# Designing a minibinder for neuroendocrine convertase 1

The target is the P/Homo B domain of mouse neuroendocrine convertase 1.

Target sequence: NVPEKKECVVKDNNFEPRALKANGEVIVEIPTRACEGQENAIKSLEHVQFEATIEYSRRGDLHVTLTSAVGTSTVLLAERERDTSPNGFKNWDFMSVHTWGENPVGTWTLKITDMSGRMQNEGRIVNWKLILHGTSSQ

Starting binder: MSKREKLRKIYYTLGNRVQEVEIGIELDDPEEQREYLKEYEKLLERALEEARREEEEYKEDENLRKLIKKGEKILKKVRKLRRR

Modelled complex:
Amino acid sequence: NVPEKKECVVKDNNFEPRALKANGEVIVEIPTRACEGQENAIKSLEHVQFEATIEYSRRGDLHVTLTSAVGTSTVLLAERERDTSPNGFKNWDFMSVHTWGENPVGTWTLKITDMSGRMQNEGRIVNWKLILHGTSSQ
Amino acid sequence: MSKREKLRKIYYTLGNRVQEVEIGIELDDPEEQREYLKEYEKLLERALEEARREEEEYKEDENLRKLIKKGEKILKKVRKLRRR
């Protein structure tokens, strides 16, 4: 007997694109109650998706980490020296299973860094959504 | 291995393989792309085969089905790229 799978989409309809910093970091805080009080409330996570549109001059220079409400960090994207693409990520579906079993309520943190030393790099995080998959019971 | 732990492992393996191949498809240098995709195409094929064998046990998990379909679509795209 497996509880019915539920999906809670966390987004910020008022999110304004944020410039990404060459040789620096950007932090996006994502508070959520994980659809508490609704039919699709999530109390025990399975996989988590982070869907994002990110523009960047050289996307292989980016490092992206998602940290859960309880402090579990997932590297969604590591630096890739061979990936010189200027095309960014368009509605790109990153996934984590590192938070399996956690309660998702609280503030999640997305951190995007560029530590390449390429001071001419530029870009922005345009939009995102955090998709919580799991169950309403443990 | 429990049913839930096996499911987590399937998502982990297939999800990683899909992302690895998706990134490779967008590499700008054709020779680097071809070298990168040569190994990861095989890894994605294996991950898809394993996930398909488990598909009936987890048939009510629509997200697993979606991930498998995404992997199949990406694998077709890689095969087209490597034929050129």

All structures and changes in binding here come from computation, not measurement.

## Tyr11Met + Lys70Tyr

Does Tyr11Met + Lys70Tyr in the binder strengthen or weaken the complex?

Prediction: Weakens it, so the starting design stays. Met11 keeps the tyrosine's contact with target Trp100 but trades target His47 and Met95 for Val97. The binder shifts, and its Arg8 loses a hydrogen bond to the Val97 backbone. Binder position 70 makes little contact either way, so losing Tyr11 is the likelier cause.

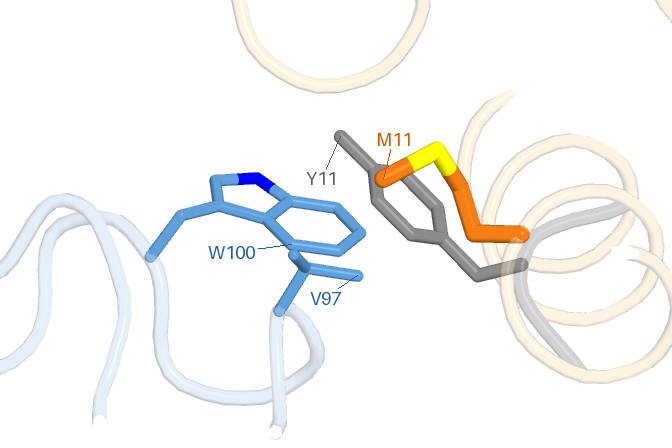
Tyr11Met near target Val97 and Trp100, with the old binder overlaid on the new pose (old side chain gray, new orange, target blue). Here and below, any dashes link polar atoms that lie close in one sampled model; the text follows the consensus of the predictions, so the two can differ.

## Arg8Leu + Gln19Leu + Tyr36Trp

Is there any binding benefit from Arg8Leu + Gln19Leu + Tyr36Trp?

Prediction: None. The set is a large liability and is dropped. Leucine side chains cannot reproduce the hydrogen bonds from binder Arg8 and Gln19 to the target backbone at Val97 and Leu76. No reliable bound arrangement emerges, so the cause is uncertain.

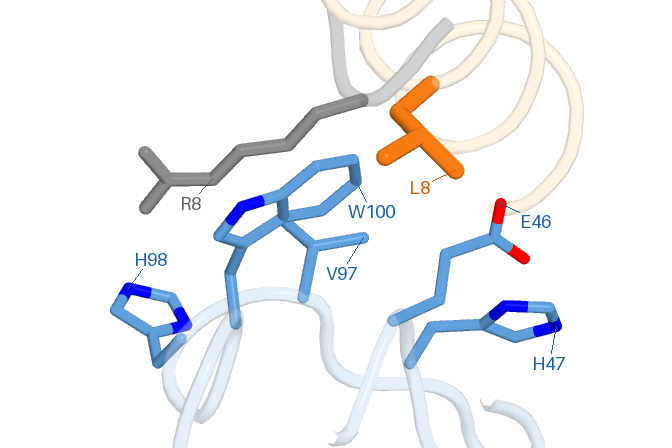
Arg8Leu with target Val97, His98 and Trp100.

## Ile23Lys + Asp28Gln

Does Ile23Lys + Asp28Gln do anything to binding at all?

Prediction: Yes, it weakens it greatly, and the pair is discarded. Binder Ile23 rests against target Arg80 and Trp92, while binder Asp28 only grazes a loop. The variant cannot be placed reliably, but a positive lysine beside Arg80 is plausibly unfavorable.

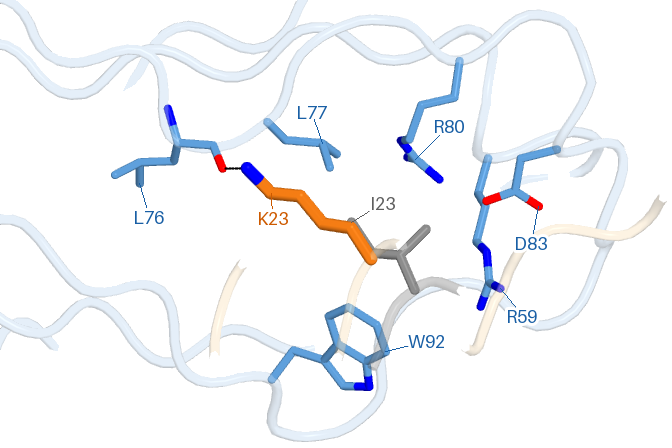
Ile23Lys with target Arg59, Arg80 and Trp92.

## Gln19Met + Leu27Arg

Is the complex stronger or weaker with Gln19Met + Leu27Arg?

Prediction: Slightly weaker, so neither replacement is kept. Met19 exchanges the hydrogen bond to target Leu76 for contact with target Phe94. Arg27 stays against target Asp83 and bonds to the target's Arg82 backbone. Binder salt bridges to target Glu46 and Arg59 disappear, perhaps outweighing these gains.

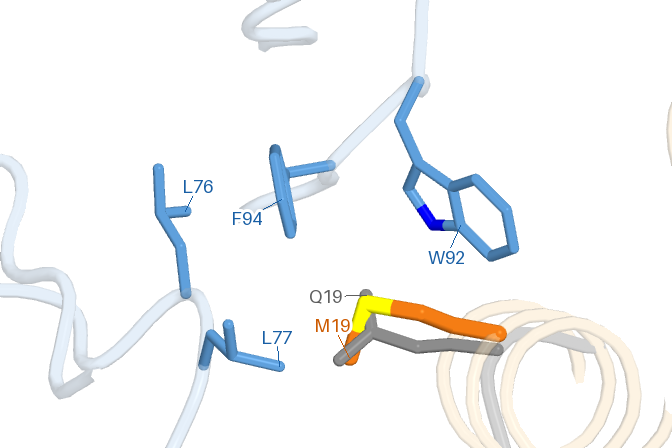
Gln19Met with target Leu76 and Phe94.

## Gly15Trp + Glu22Gln

Does binding benefit from Gly15Trp + Glu22Gln?

Prediction: No benefit, no harm, and the starting design stays. Where glycine only brushes target Met95, Trp15 lies against target Gln49, Asp93 and Met95. Gln22 meets target Trp92 as glutamate does. Binder Tyr11 loses its Met95 contact, so the added bulk may merely redistribute packing.

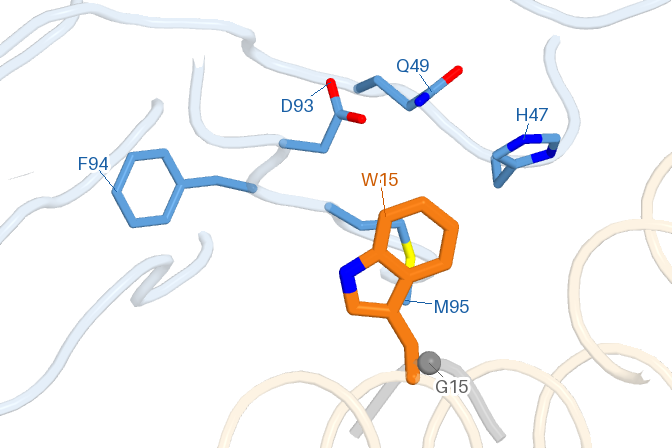
Gly15Trp with target Gln49, Asp93 and Met95.

## Tyr36Phe + Ala51Ile

Does Tyr36Phe + Ala51Ile affect binding at all?

Prediction: Not really, it's neutral and is not kept. Without its hydroxyl, binder residue 36 loses steady contact with target Arg82, but binder Glu32 forms a salt bridge there, possibly compensating. Binder position 51 remains outside the interface.

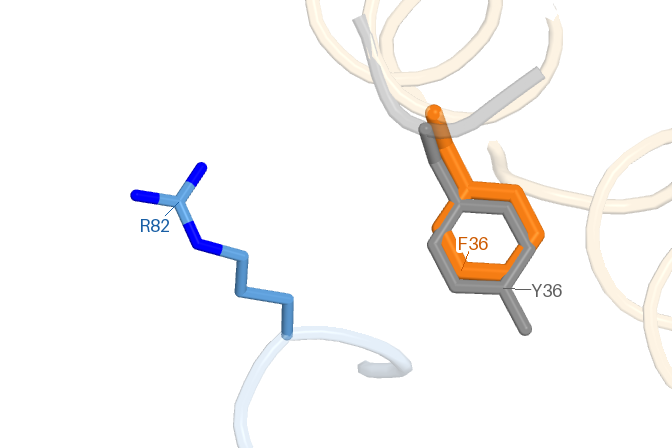
Tyr36Phe with target Arg82.

## Gln19Gly

Does Gln19Gly strengthen or weaken the complex?

Prediction: It does neither, and glutamine stays. Removing this side chain from the binder's first helix removes its hydrogen bond to the target's Leu76 backbone. That bond appears dispensable, although new contacts elsewhere may mask its loss.

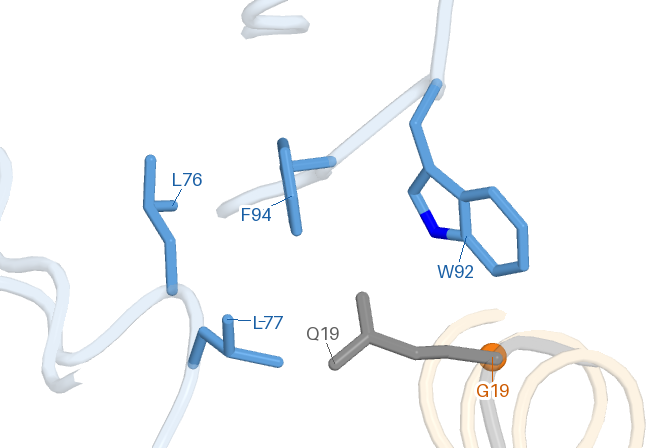
Gln19Gly with target Leu76, Leu77 and Phe94.

## Ile23Arg + Glu26Phe + Glu45Arg

Is anything gained from Ile23Arg + Glu26Phe + Glu45Arg?

Prediction: Nothing. Modelled binding is far worse, with no dependable placement, and the set is dropped. Phe26 cannot keep glutamate's salt bridge to target Arg59, and Arg23 puts positive charge where isoleucine meets target Arg80. Either could hurt, whereas binder Glu45 has no steady target contact to lose.

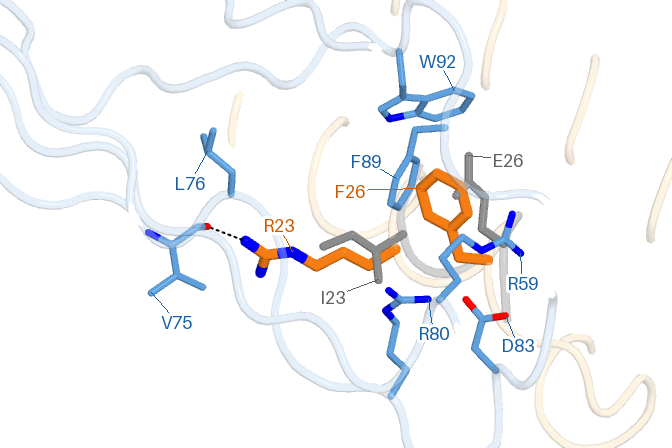
Glu26Phe and Ile23Arg with target Arg59, Arg80 and Trp92, the old binder overlaid on the new pose.

## Gly15Leu + Glu22Leu + Leu27Lys

Does Gly15Leu + Glu22Leu + Leu27Lys make any difference to binding?

Prediction: Yes, it weakens it greatly and is discarded. Originally, binder Gly15 skims target Met95, Glu22 meets target Trp92, and Leu27 meets target Asp83. The new complex is too uncertain for contacts to explain the loss.

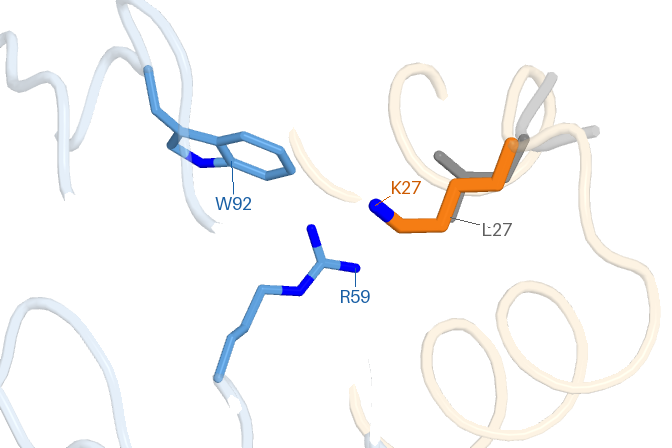
Leu27Lys with target Arg59 and Trp92, the old binder overlaid on the new pose.

## Glu26Tyr + Glu32Asp

Does Glu26Tyr + Glu32Asp tighten or loosen the complex?

Prediction: Neither, so the starting design stays. Tyr26 keeps the contact with target Trp92, and its backbone hydrogen-bonds to target Arg59, perhaps offsetting the lost salt bridge. Either acid at binder position 32 only grazes target Arg82.

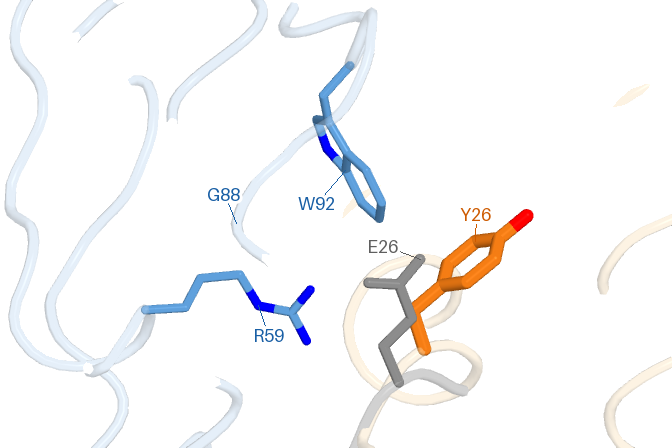
Glu26Tyr with target Arg59, Gly88 and Trp92.

## Ile23Phe + Gly24Ala + Glu60Pro

Is there any binding benefit from Ile23Phe + Gly24Ala + Glu60Pro?

Prediction: No benefit and no harm, and the set is not kept. Phe23 retains target Arg80 and Trp92 as neighbors and adds Leu77 and Phe89, while the other replacements make no lasting target contact. Binder Arg4 loses its salt bridge to target Glu46. Broader packing does not guarantee a predicted gain.

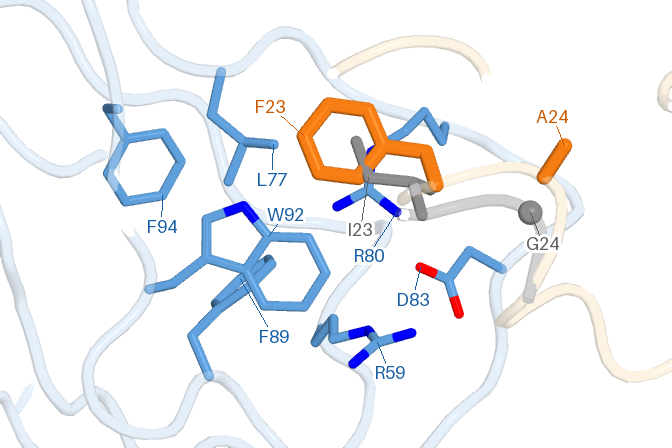
Ile23Phe and Gly24Ala with target Leu77, Arg80, Phe89 and Trp92.

## Ile23Leu + Leu27Tyr

Does Ile23Leu + Leu27Tyr do anything to binding?

Prediction: Yes, it strengthens it greatly, and this becomes the best design so far. Leu23 nestles among target Leu77, Arg80, Phe89 and Trp92, and its backbone hydrogen-bonds to target Arg59. In the adjoining binder loop, Tyr27 keeps target Asp83 and adds target Arg82, which also forms a salt bridge with binder Glu32.

Leucine's shape may suit this largely hydrophobic patch, and aromatic rings often lie well against arginine. Neither replacement is tested alone, so the credit belongs to the pair.

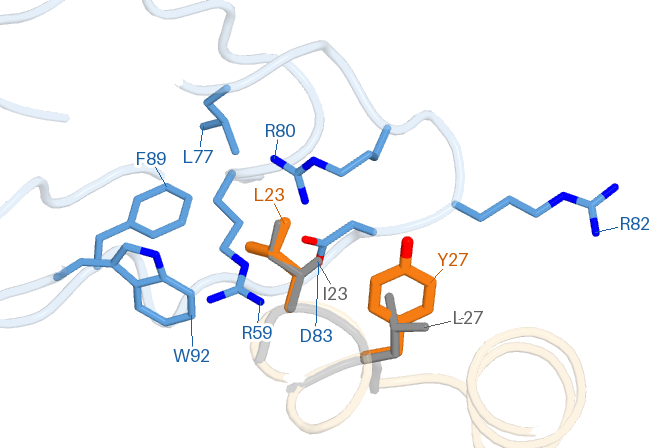
Ile23Leu and Leu27Tyr with target Arg59, Leu77, Arg82, Asp83, Phe89 and Trp92.

## Asn63Ser

Does adding Asn63Ser strengthen or weaken that complex?

Prediction: Strengthens it slightly, and it is carried forward. Asn63, in the binder's third helix, touches target His47 and hydrogen-bonds to target His133, while the smaller serine scarcely reaches either. The contacts do not explain the gain.

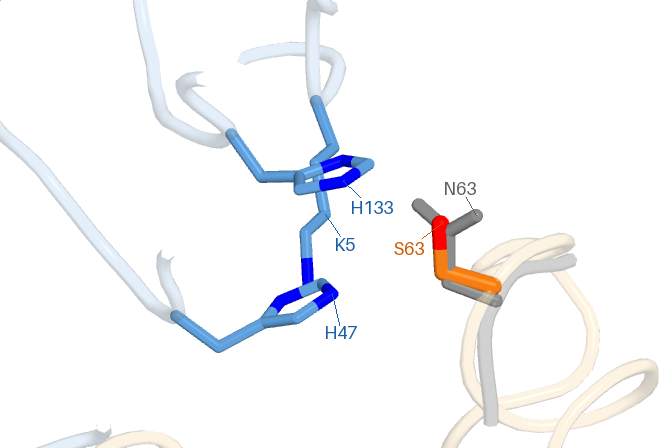
Asn63Ser with target Lys5, His47 and His133.

## Arg4Glu + Glu26Asp + Arg34Lys

Does binding benefit from Arg4Glu + Glu26Asp + Arg34Lys?

Prediction: Yes, there is a computed benefit, and all three join the best design so far. The shorter Asp26 leaves target Trp92 and makes a salt bridge to target Arg59, which Glu26 lacks at this stage. Glu4 rests against and hydrogen-bonds to target Trp100, but swaps arginine's salt bridge to target Glu46 for a close approach of like charges. Binder position 34 stays off the interface. No replacement can be singled out.

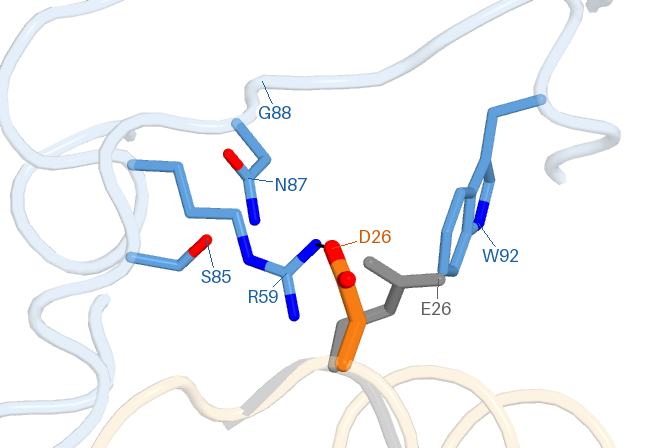
Glu26Asp with target Arg59, Asn87 and Trp92.

## Glu4Arg + Glu32Val + Glu62Lys

Does Glu4Arg + Glu32Val + Glu62Lys change binding at all?

Prediction: Not really, so the best design so far stands. Arg4 regains the salt bridge to target Glu46, and Lys62 reaches target Asn1. Val32 still touches target Arg82 but cannot pair with its charge, and binder Leu23 loses target Arg59 and Leu77. Gains and losses may cancel.

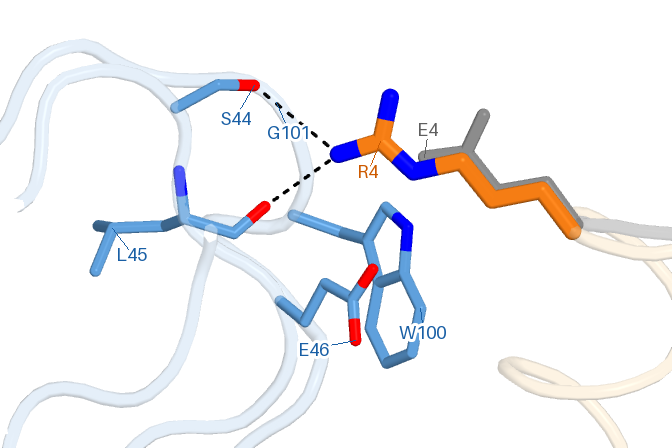
Glu4Arg with target Ser44, Leu45, Glu46 and Trp100.

## Arg8Phe

Does Arg8Phe strengthen or weaken the complex?

Prediction: Weakens it, so arginine stays. Phenylalanine still lies against target Val97 and Trp100 but cannot donate arginine's hydrogen bond to the Val97 backbone. That bond probably matters, though binder Leu23 also loses contact with target Leu77.

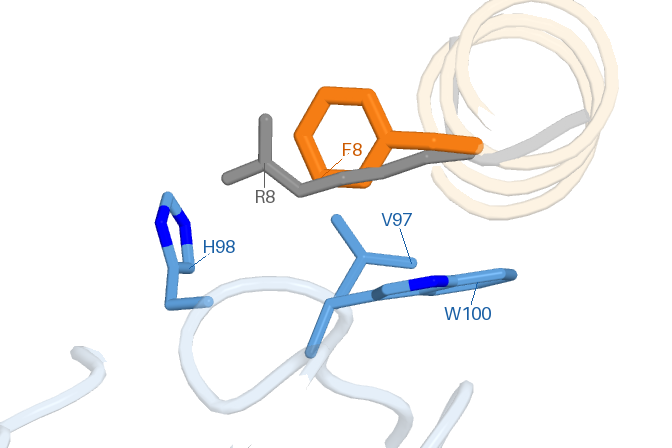
Arg8Phe with target Val97, His98 and Trp100.

## What this target wants from a binder

The overall best design carries Arg4Glu + Ile23Leu + Glu26Asp + Leu27Tyr + Arg34Lys + Asn63Ser. It is predicted to bind far better than the start, with a confidently modelled interface.

Final binder: MSKEEKLRKIYYTLGNRVQEVELGIDYDDPEEQKEYLKEYEKLLERALEEARREEEEYKEDESLRKLIKKGEKILKKVRKLRRR

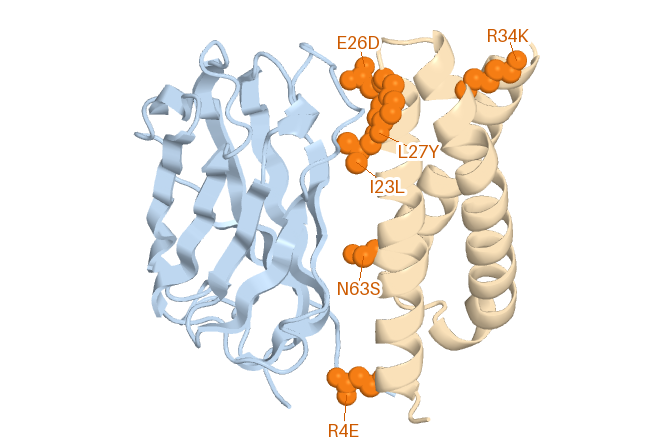
The final complex, with the target pale blue, the binder pale orange and the changed side chains as orange spheres.

The predictions favor an interface carried by the binder's first helix and the following loop. Near target Val97 and Trp100, they favor a hydrogen-bonding arginine at binder position 8 and probably tyrosine at 11. Further along, they favor binder Leu23 paired with Tyr27, covering target Leu77, Phe89, Trp92 and Asp83. Acids at binder positions 26, 32 and 35 complement target Arg59 and Arg82 in the final model, while binder positions 4, 19 and 36 appear more tolerant.

The predictions argue against hydrophobic replacements for binder Arg8. They also disfavor positive charge at binder positions 23 and 27, near the target's arginines, although that evidence comes only from combined replacements.